# Mutating a nanobody against a TrmB domain protein

The target is the transcription regulator TrmB C-terminal domain-containing protein from unclassified Theionarchaea.

Target sequence: MHPAALRVLQNTYKLLITLEHMADIIVNRKSFKLLPRMTRDFIRRASKEIDIITRSFTWVDDETLEALYVLINKGIKIRIVGKYGDESKEVIKNLLKLGAIVKLHEFAGEARFMIIDEKEVVFAIREPLTPTERHYVGILIKDESAAKVVKQYIFDAIFKEAEEAEYVVS

Starting nanobody, numbered sequentially rather than by an antibody scheme: QVQLQESGGGLVQPGGSLRLSCAASGSTFSESAVGWYRQVPGKERELVATILTDGSTFFADSARGRFTISRGNAKNTVYLQMNNLKPEDTAVYYCWSLYIRDDITETWGQGTQVTVSS

The two are predicted to dock like this:
């Protein structure tokens, strides 16, 4: 197992233990079917920063790019780590042009989430809908302590090890 | 290619209203985010209001509740209705357009002066 993958798994384990301890305290948890347009609604909630771990970048449609551009021009810091794929190349280039910080990590997407203002986290979980179709279940946790733990133990760890996307897509 | 031309600026007393218009030329207006920024001399240009291609809007905190934005796609025009104007709203207001479908193209108008003074 690659050392970076081991660190991600170890930090994910620490997160799950921490969230389990907090689950009895966190009452504002919701599960729902995650639709693509809801990602834009979550992004629009930001007033300071957004930190995203994703697998592919193909969920970033034109409307999402427009929203991200406006947020960046309002001074909101946007950082995204994802896994490189040729199908994402043009989206990654566009994100960089908008002023988002984009990095690549081979094991990104093993934990998919968005952290908003270190106050909320939205997890995206893919599950089978049919034998040939999948959908995403979203879990929203509105809790500053949980959001900071996810940022510290998962996002920051992966972000530090990730590669600058500019050097890959240029 | 989009070209933007603002109109409707001028001198107004505190508490007054102005309606800015921006006429766009070019084939991409309906597929572009559009809006208004403003600039006070010596400061950076700041967002006032935008309307995206999906119809959602963004406002600066200073504009929320006093300003409204709309677009008329038939006339390739974006409007900013400014109500209850204050001296701190004095600035050059720029029409803005963002087209991102093929390549990211940001376009600015020449600006129109809004002065709020007694």
């Amino acid at each position: 197992m690659h050392p970076a993958a081991l660190r991600v798994l170890q930090n994910t384990y620490k997160l799950l233990i921490t969230l389990e301890h907090m689950a009895d305290i966190i009452v504002n948890r919701k599960s729902f079917k995650l639709l693509p347009r809801m990602t834009r609604d979550f992004i629009r909630r930001a007033s300071k920063e957004i930190d995203i771990i994703t697998r592919s970048f193909t969920w970033v449609d034109d409307e999402t790019l427009e929203a991200l551009y406006v947020l960046i021009n309002k001074g909101i810091k946007i950082r995204i780590v994802g896994k490189y794929g040729d199908e994402s190349k043009e989206v990654i280039k566009n994100l960089l042009k908008l002023g988002a910080i984009v990095k690549l990590h081979e094991f990104a997407g093993e934990a998919r989430f968005m952290i908003i203002d270190e106050k909320e986290v939205v997890f995206a979980i893919r599950e089978p809908l049919t034998p040939t179709e999948r959908h995403y279940v979203g879990i929203l946790i509105k809790d500053e302590s949980a959001a900071k733990v996810v940022k510290q133990y998962i996002f920051d760890a992966i972000f530090k090890e990730a590669e600058e996307a500019e050097y890959v897509v240029s | 290619q989009v070209q933007l031309q603002e109109s409707g600026g001028g001198l107004v007393q505190p508490g007054g209203s102005l309606r800015l218009s921006c006429a766009a030329s070019g084939s991409t207006f309906s597929e572009s985010a559009v809006g208004w920024y403003r600039q006070v001399p010596g400061k950076e240009r700041e967002l006032v209001a935008t309307i995206l291609t999906d119809g959602s809007t963004f406002f600066a905190d200073s504009a929320r509740g006093r300003f409204t934005i709309s677009r008329g796609n038939a006339k390739n025009t974006v409007y900013l209705q400014m109500n209850n104007l204050k001296p701190e709203d004095t600035a050059v207001y720029y029409c803005w357009s963002l087209y991102i479908r093929d390549d990211i193209t940001e376009t600015w108008g020449q600006g129109t002066q809004v002065t709020v003074s007694s």

All structures and binding effects here are computed predictions, so experiments might show something different.

## Mutant 1: arginine 101 to valine

What happens when the binder's Arg101, in CDR3, becomes valine?

Result: The mutation is expected to reduce affinity sharply, so the starting design stays. Arg101 forms a salt bridge with the target's Asp62, whereas the mutant has no reliably predicted binding position. The lost charge or valine's branched shape could matter, but the cause is uncertain.

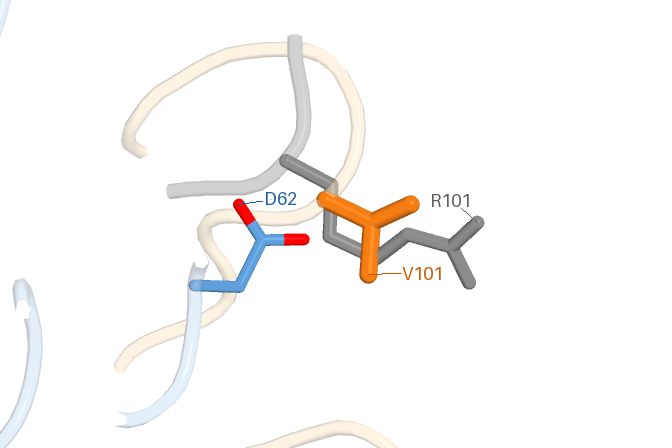
Arginine 101 to valine near Asp62, with the old side chain in gray, the new one in orange and the target's residues in blue. In every panel, a dashed line is a polar contact in that particular model; a bond that most other predictions lack is treated as absent in the text.

## Mutant 2: aspartate 102 to arginine

How does reversing the charge at the next CDR3 position affect binding?

Result: Affinity is expected to improve, and this mutant becomes the best design so far. Neither aspartate nor arginine keeps a steady hold on the target, so direct contacts do not explain the gain.

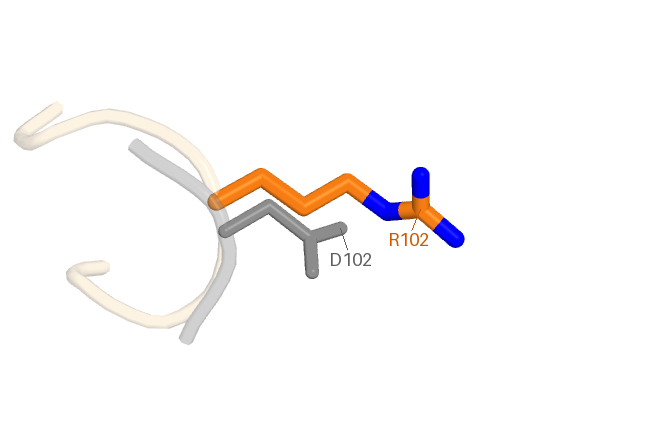
Aspartate 102 to arginine, with no target residue near enough to draw.

## Mutant 3: phenylalanine 58 to glutamate

With Arg102 carried forward, what does an acid do in place of this CDR2 ring?

Result: Expected affinity is about the same, and Phe58 stays. The ring lies against the target's Arg44, Ala67, Val70 and Leu71. Glutamate keeps the Val70 contact and forms salt bridges with Arg44 and Lys74, while the binder's Asp54 comes close to the target's like-charged Glu63. The new attractions may be offset by that repulsion and the lost nonpolar contact.

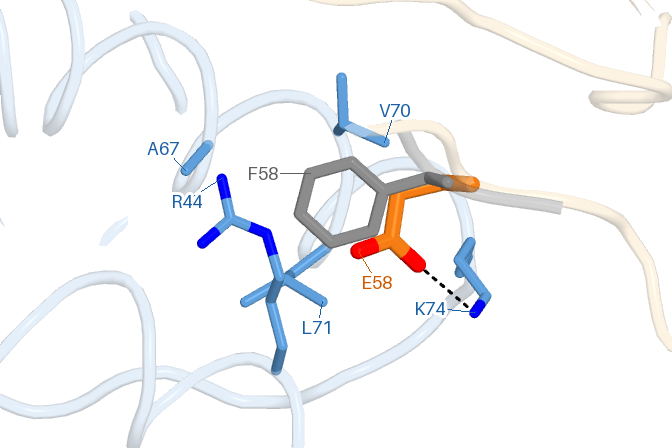
Phenylalanine 58 to glutamate among the target's Arg44, Ala67, Val70, Leu71 and Lys74.

## Mutant 4: alanine 33 to isoleucine

What follows from a larger nonpolar side chain at this CDR1 position?

Result: A large reduction in affinity is expected, and Ala33 is kept. Alanine sits against the target's Glu66, but with isoleucine the complex cannot be modelled with confidence. There may be too little room beside Glu66 for the extra bulk.

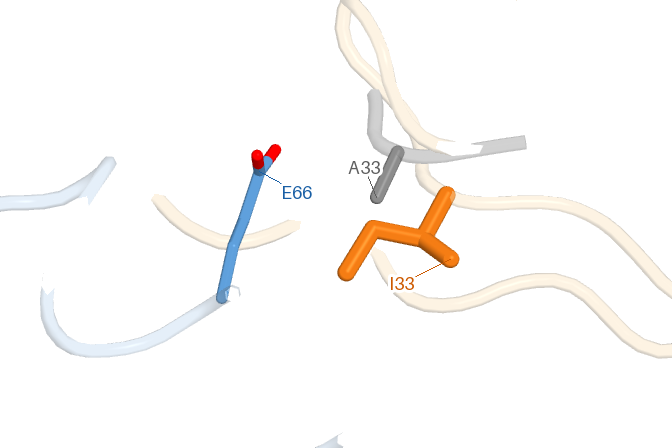
Alanine 33 to isoleucine beside the target's Glu66.

## Mutant 5: phenylalanine 59 to leucine

Does it matter whether this CDR2 side chain is aromatic?

Result: The mutation is expected to leave affinity much as it is, and is not adopted. Both residues only graze the target's Lys74, which suggests that the ring contributes little to the interface.

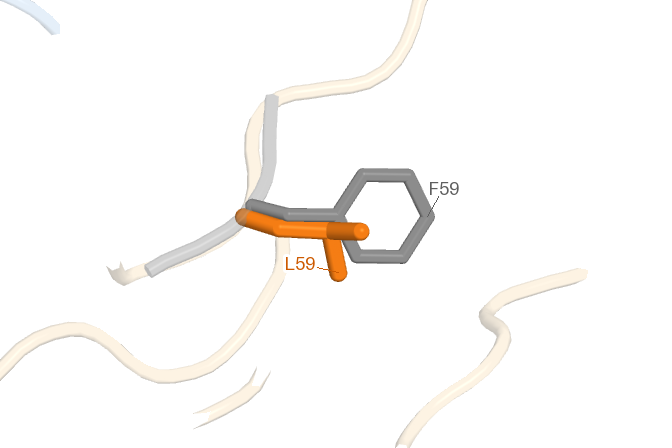
Phenylalanine 59 to leucine, with no target residue close enough to show.

## Mutant 6: phenylalanine 58 to lysine

How does the binder fare with a positive charge at position 58?

Result: Lysine is expected to reduce affinity greatly and is set aside. Phenylalanine touches the target's Arg44, Ala67, Val70 and Leu71, while the mutant finds no convincing placement. Since glutamate is tolerated here and pairs with the target's Arg44 and Lys74, repulsion from those positive residues is a plausible cause.

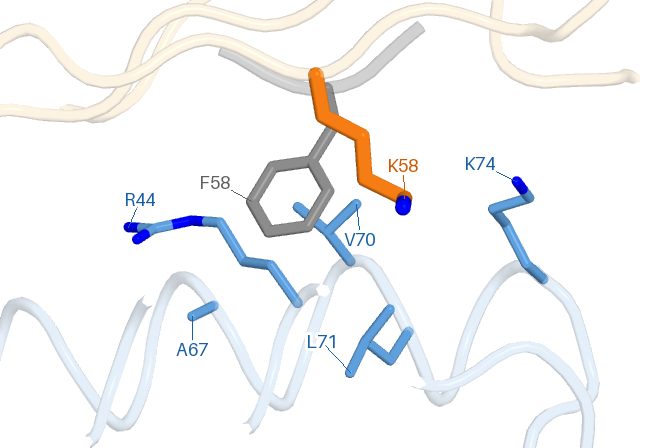
Phenylalanine 58 to lysine, shown with the target's Arg44, Ala67, Val70, Leu71 and Lys74.

## Mutant 7: phenylalanine 58 to valine

What about a small, branched side chain at the same position?

Result: Valine is expected to enhance affinity, making this the best design so far, with both Val58 and Arg102. Of the ring's contacts, valine retains only the target's Val70.

Elsewhere, the binder's Ala33 gains a backbone hydrogen bond to Glu66, its Leu52 reaches Val70 and its Ser56 rests against Arg44, although its Ile104 loses touch with Lys97. A smaller nonpolar residue may let the neighboring loops settle more closely onto the target's helices.

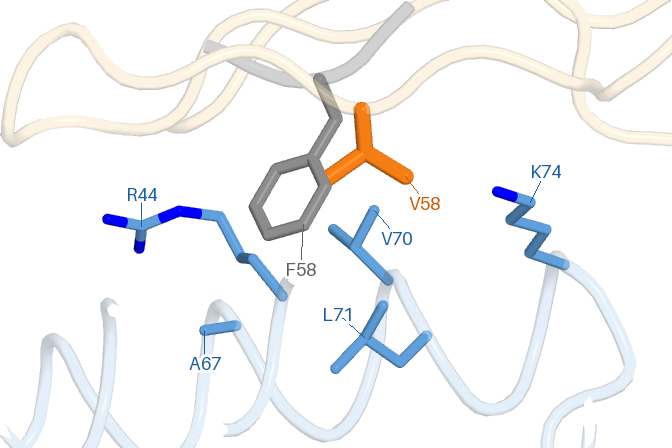
Phenylalanine 58 to valine near the target's Arg44, Ala67, Val70, Leu71 and Lys74.

## Mutant 8: alanine 33 to proline

What does proline do at this CDR1 position?

Result: Expected affinity falls, so alanine remains. Proline still touches the target's Glu66 but loses alanine's backbone hydrogen bond to it, consistent with proline having no amide hydrogen to donate.

The binder's Leu52 and Thr53 also stop nestling against Glu66, and Thr53 loses its backbone bond there. New contacts from the binder's Thr53, Thr57 and Asp103, to Glu63, Arg44 and Lys97 respectively, apparently do not compensate.

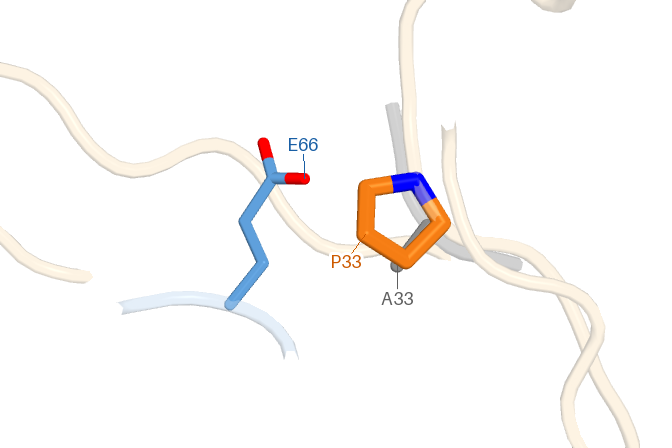
Alanine 33 to proline next to the target's Glu66.

## Mutant 9: arginine 101 to glutamine

How does a neutral, polar residue compare with arginine here in CDR3?

Result: Little change in affinity is expected, and Arg101 stays. In the best design so far, arginine only brushes the target's Asp62, and glutamine does likewise. The starting design's salt bridge is already absent, so there seems little to lose.

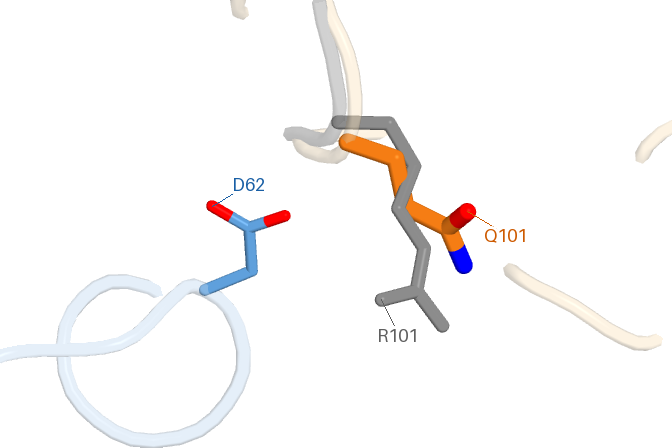
Arginine 101 to glutamine near the target's Asp62.

## Mutant 10: aspartate 54 to serine

What is the effect of removing this CDR2 charge?

Result: The mutation is expected to reduce affinity and is dropped. Asp54 forms salt bridges with the target's Arg40 and Arg44, whereas serine makes only faint contact with Glu63 and Glu66. This basic patch appears to favor a negative partner at position 54.

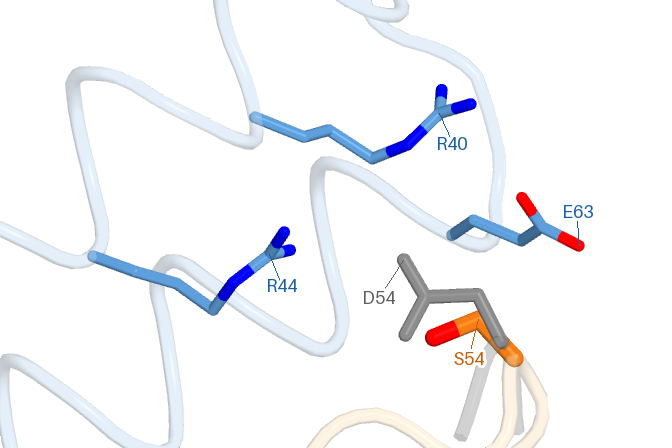
Aspartate 54 to serine with the target's Arg40, Arg44 and Glu63.

## Mutant 11: arginine 101 to serine

What if position 101 is short and polar?

Result: Affinity is expected to hold roughly steady, and the best design so far is unchanged. Serine, like arginine, scarcely meets the target's Asp62. With glutamine also tolerated, neither length nor charge seems essential. Valine's poor showing may reflect its nonpolar, branched shape or the earlier design in which it is tested.

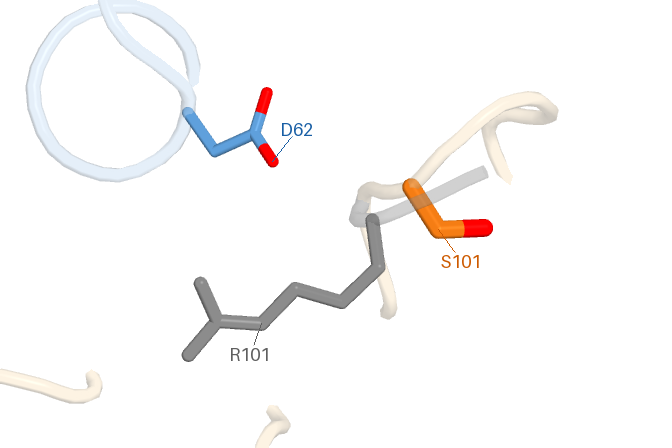
Arginine 101 to serine near the target's Asp62.

## Mutant 12: serine 56 to aspartate

How does another acid in CDR2 affect the design?

Result: Aspartate is expected to reduce affinity, so Ser56 is retained. Both residues lie against the target's Arg44, but serine's hydrogen bond gives way to a salt bridge. The contacts alone do not explain the loss. The binder's Asp54 already pairs with Arg44, so a further acid may crowd like charges together for little return.

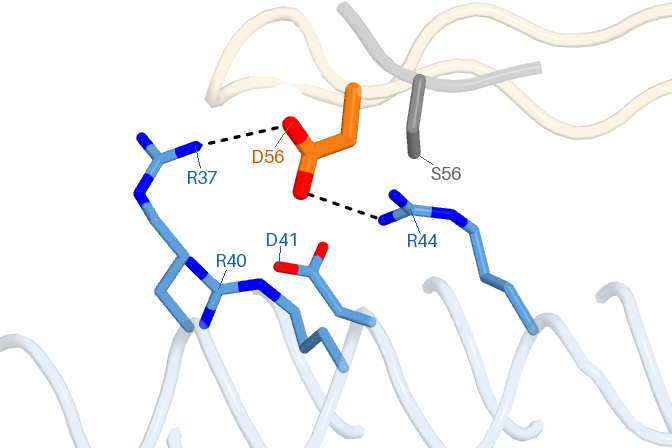
Serine 56 to aspartate near the target's Arg37, Arg40, Asp41 and Arg44.

## Mutant 13: isoleucine 100 to arginine

What happens when this nonpolar CDR3 residue becomes long and positive?

Result: Expected affinity drops steeply, and Ile100 stays. Isoleucine fits against the target's Asp62, Leu65 and Glu66, while the arginine mutant yields no dependable complex. Despite the nearby acids, the site may need a compact nonpolar group to cover Leu65 and the carbon portions of its neighbors.

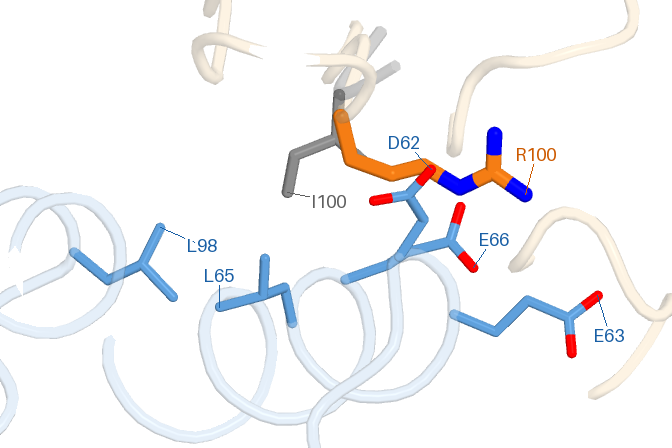
Isoleucine 100 to arginine among the target's Asp62, Glu63, Leu65, Glu66 and Leu98.

## Mutant 14: threonine 57 to glutamine

Does a longer polar side chain at this CDR2 position make a difference?

Result: No appreciable change in affinity is expected, and threonine is kept. Thr57 only skims the target's Arg44, and glutamine makes no lasting contact. The side chain seems peripheral to binding.

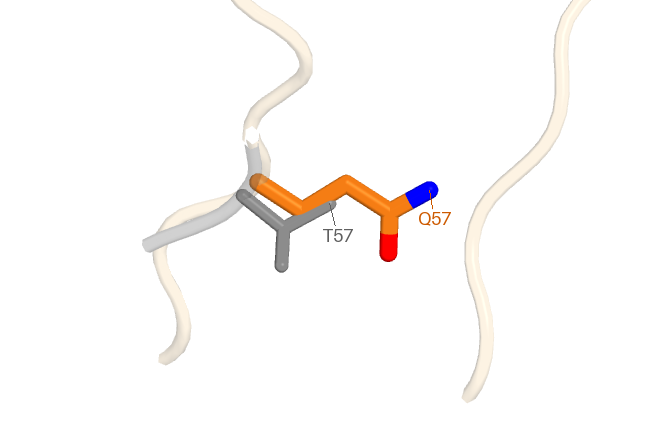
Threonine 57 to glutamine, with no target residue within drawing range.

## Mutant 15: serine 32 to aspartate

What does a negative charge do at this CDR1 position?

Result: The mutant is expected to bind about as well as the best design so far, which stays in place. Both residues have only marginal contact with the target's Glu66, probably too little for the added charge to matter.

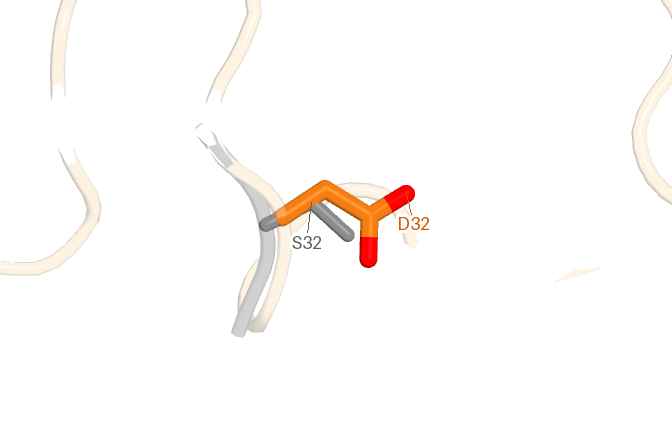
Serine 32 to aspartate, with no target residue close enough to appear.

## Mutant 16: threonine 53 to isoleucine

How does trading a hydroxyl for hydrocarbon in CDR2 affect binding?

Result: This mutation is expected to reduce affinity, and Thr53 remains. Isoleucine preserves the backbone hydrogen bond and close contact with the target's Glu66, but loses threonine's side-chain hydrogen bond. The hydroxyl likely helps satisfy a carboxylate that is costly to cover without a polar partner.

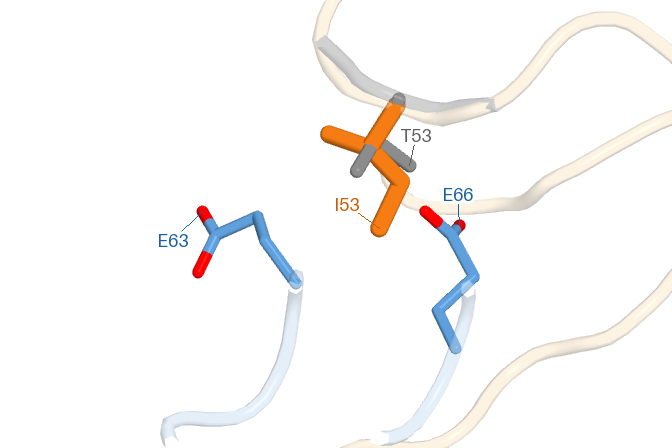
Threonine 53 to isoleucine beside the target's Glu63 and Glu66.

## Mutant 17: serine 56 to isoleucine

How does a bulky nonpolar residue fare at position 56?

Result: Lower affinity is expected, so serine stays. Isoleucine still touches the target's Arg44 but cannot make serine's hydrogen bond. The binder's Asp61 also loses its salt bridge with Lys74, while its Ile104 regains contact with Lys97. Taken with the aspartate mutant, this suggests that a small, neutral, polar residue suits the position.

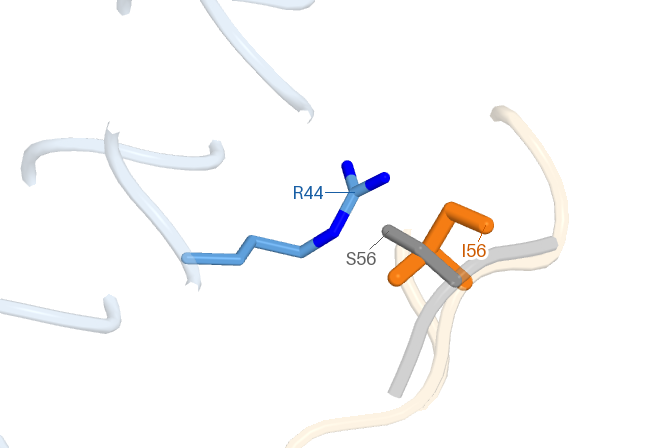
Serine 56 to isoleucine against the target's Arg44.

## Mutant 18: isoleucine 100 to lysine

What does lysine do at position 100 of CDR3?

Result: It is expected to reduce affinity severely and is not carried forward. Isoleucine lies against the target's Asp62, Leu65 and Glu66, but the lysine mutant cannot be placed reliably. As with arginine, a long, charged side chain appears to be a poor substitute for that nonpolar fit.

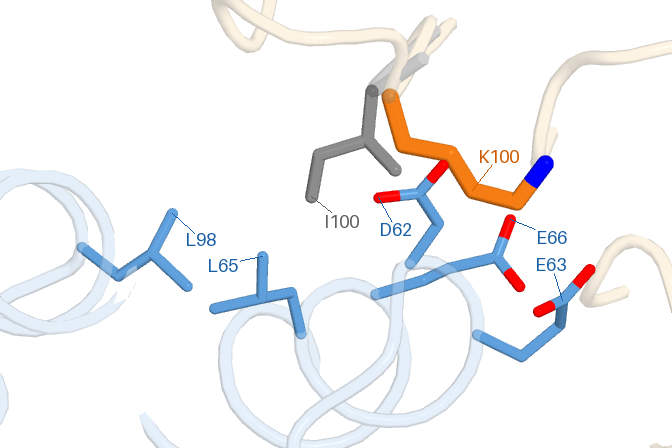
Isoleucine 100 to lysine near the target's Asp62, Glu63, Leu65, Glu66 and Leu98.

## The final design and what the target favors

The best design overall is mutant 7, which combines aspartate 102 to arginine with phenylalanine 58 to valine. Together they are expected to enhance affinity greatly over the start, although the predicted interface is only moderately confident.

Final sequence: QVQLQESGGGLVQPGGSLRLSCAASGSTFSESAVGWYRQVPGKERELVATILTDGSTVFADSARGRFTISRGNAKNTVYLQMNNLKPEDTAVYYCWSLYIRRDITETWGQGTQVTVSS

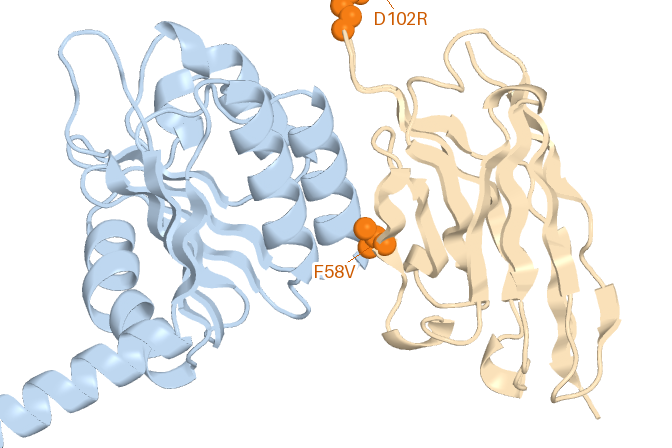
The final complex, with the target in pale blue, the binder in pale orange and the side chains that differ from the start as orange spheres.

The predictions favor a binder that fits closely around the target's Glu66, with a small Ala33 free to make its backbone hydrogen bond, a hydroxyl at Thr53 and a nonpolar Ile100 that also covers Leu65. Beside the target's Val70, compact Val58 does best of the residues tried. The target's Arg40 and Arg44 are best met by acidic Asp54, with small, neutral Ser56 alongside. Arg102 is favored too, for reasons the contacts leave open.

Other modelled contacts go untested by mutation. The binder's Leu52, Trp96 and Leu98 add nonpolar cover around the target's Ala67, Tyr69 and Val70, and its Ile104 meets Asn94 and Leu98. Its Tyr37, Asp61 and Glu106 provide polar partners for Asn73, Lys74 and Tyr69 respectively.

Binder positions 32, 57 and 59 tolerate the substitutions tried, and 101 accepts polar ones. The predictions argue against bulk or proline at 33, losing the hydroxyl at 53 or the acid at 54, aspartate or isoleucine at 56, positive charge at 58 or 100, and, at least in the starting design, valine at 101.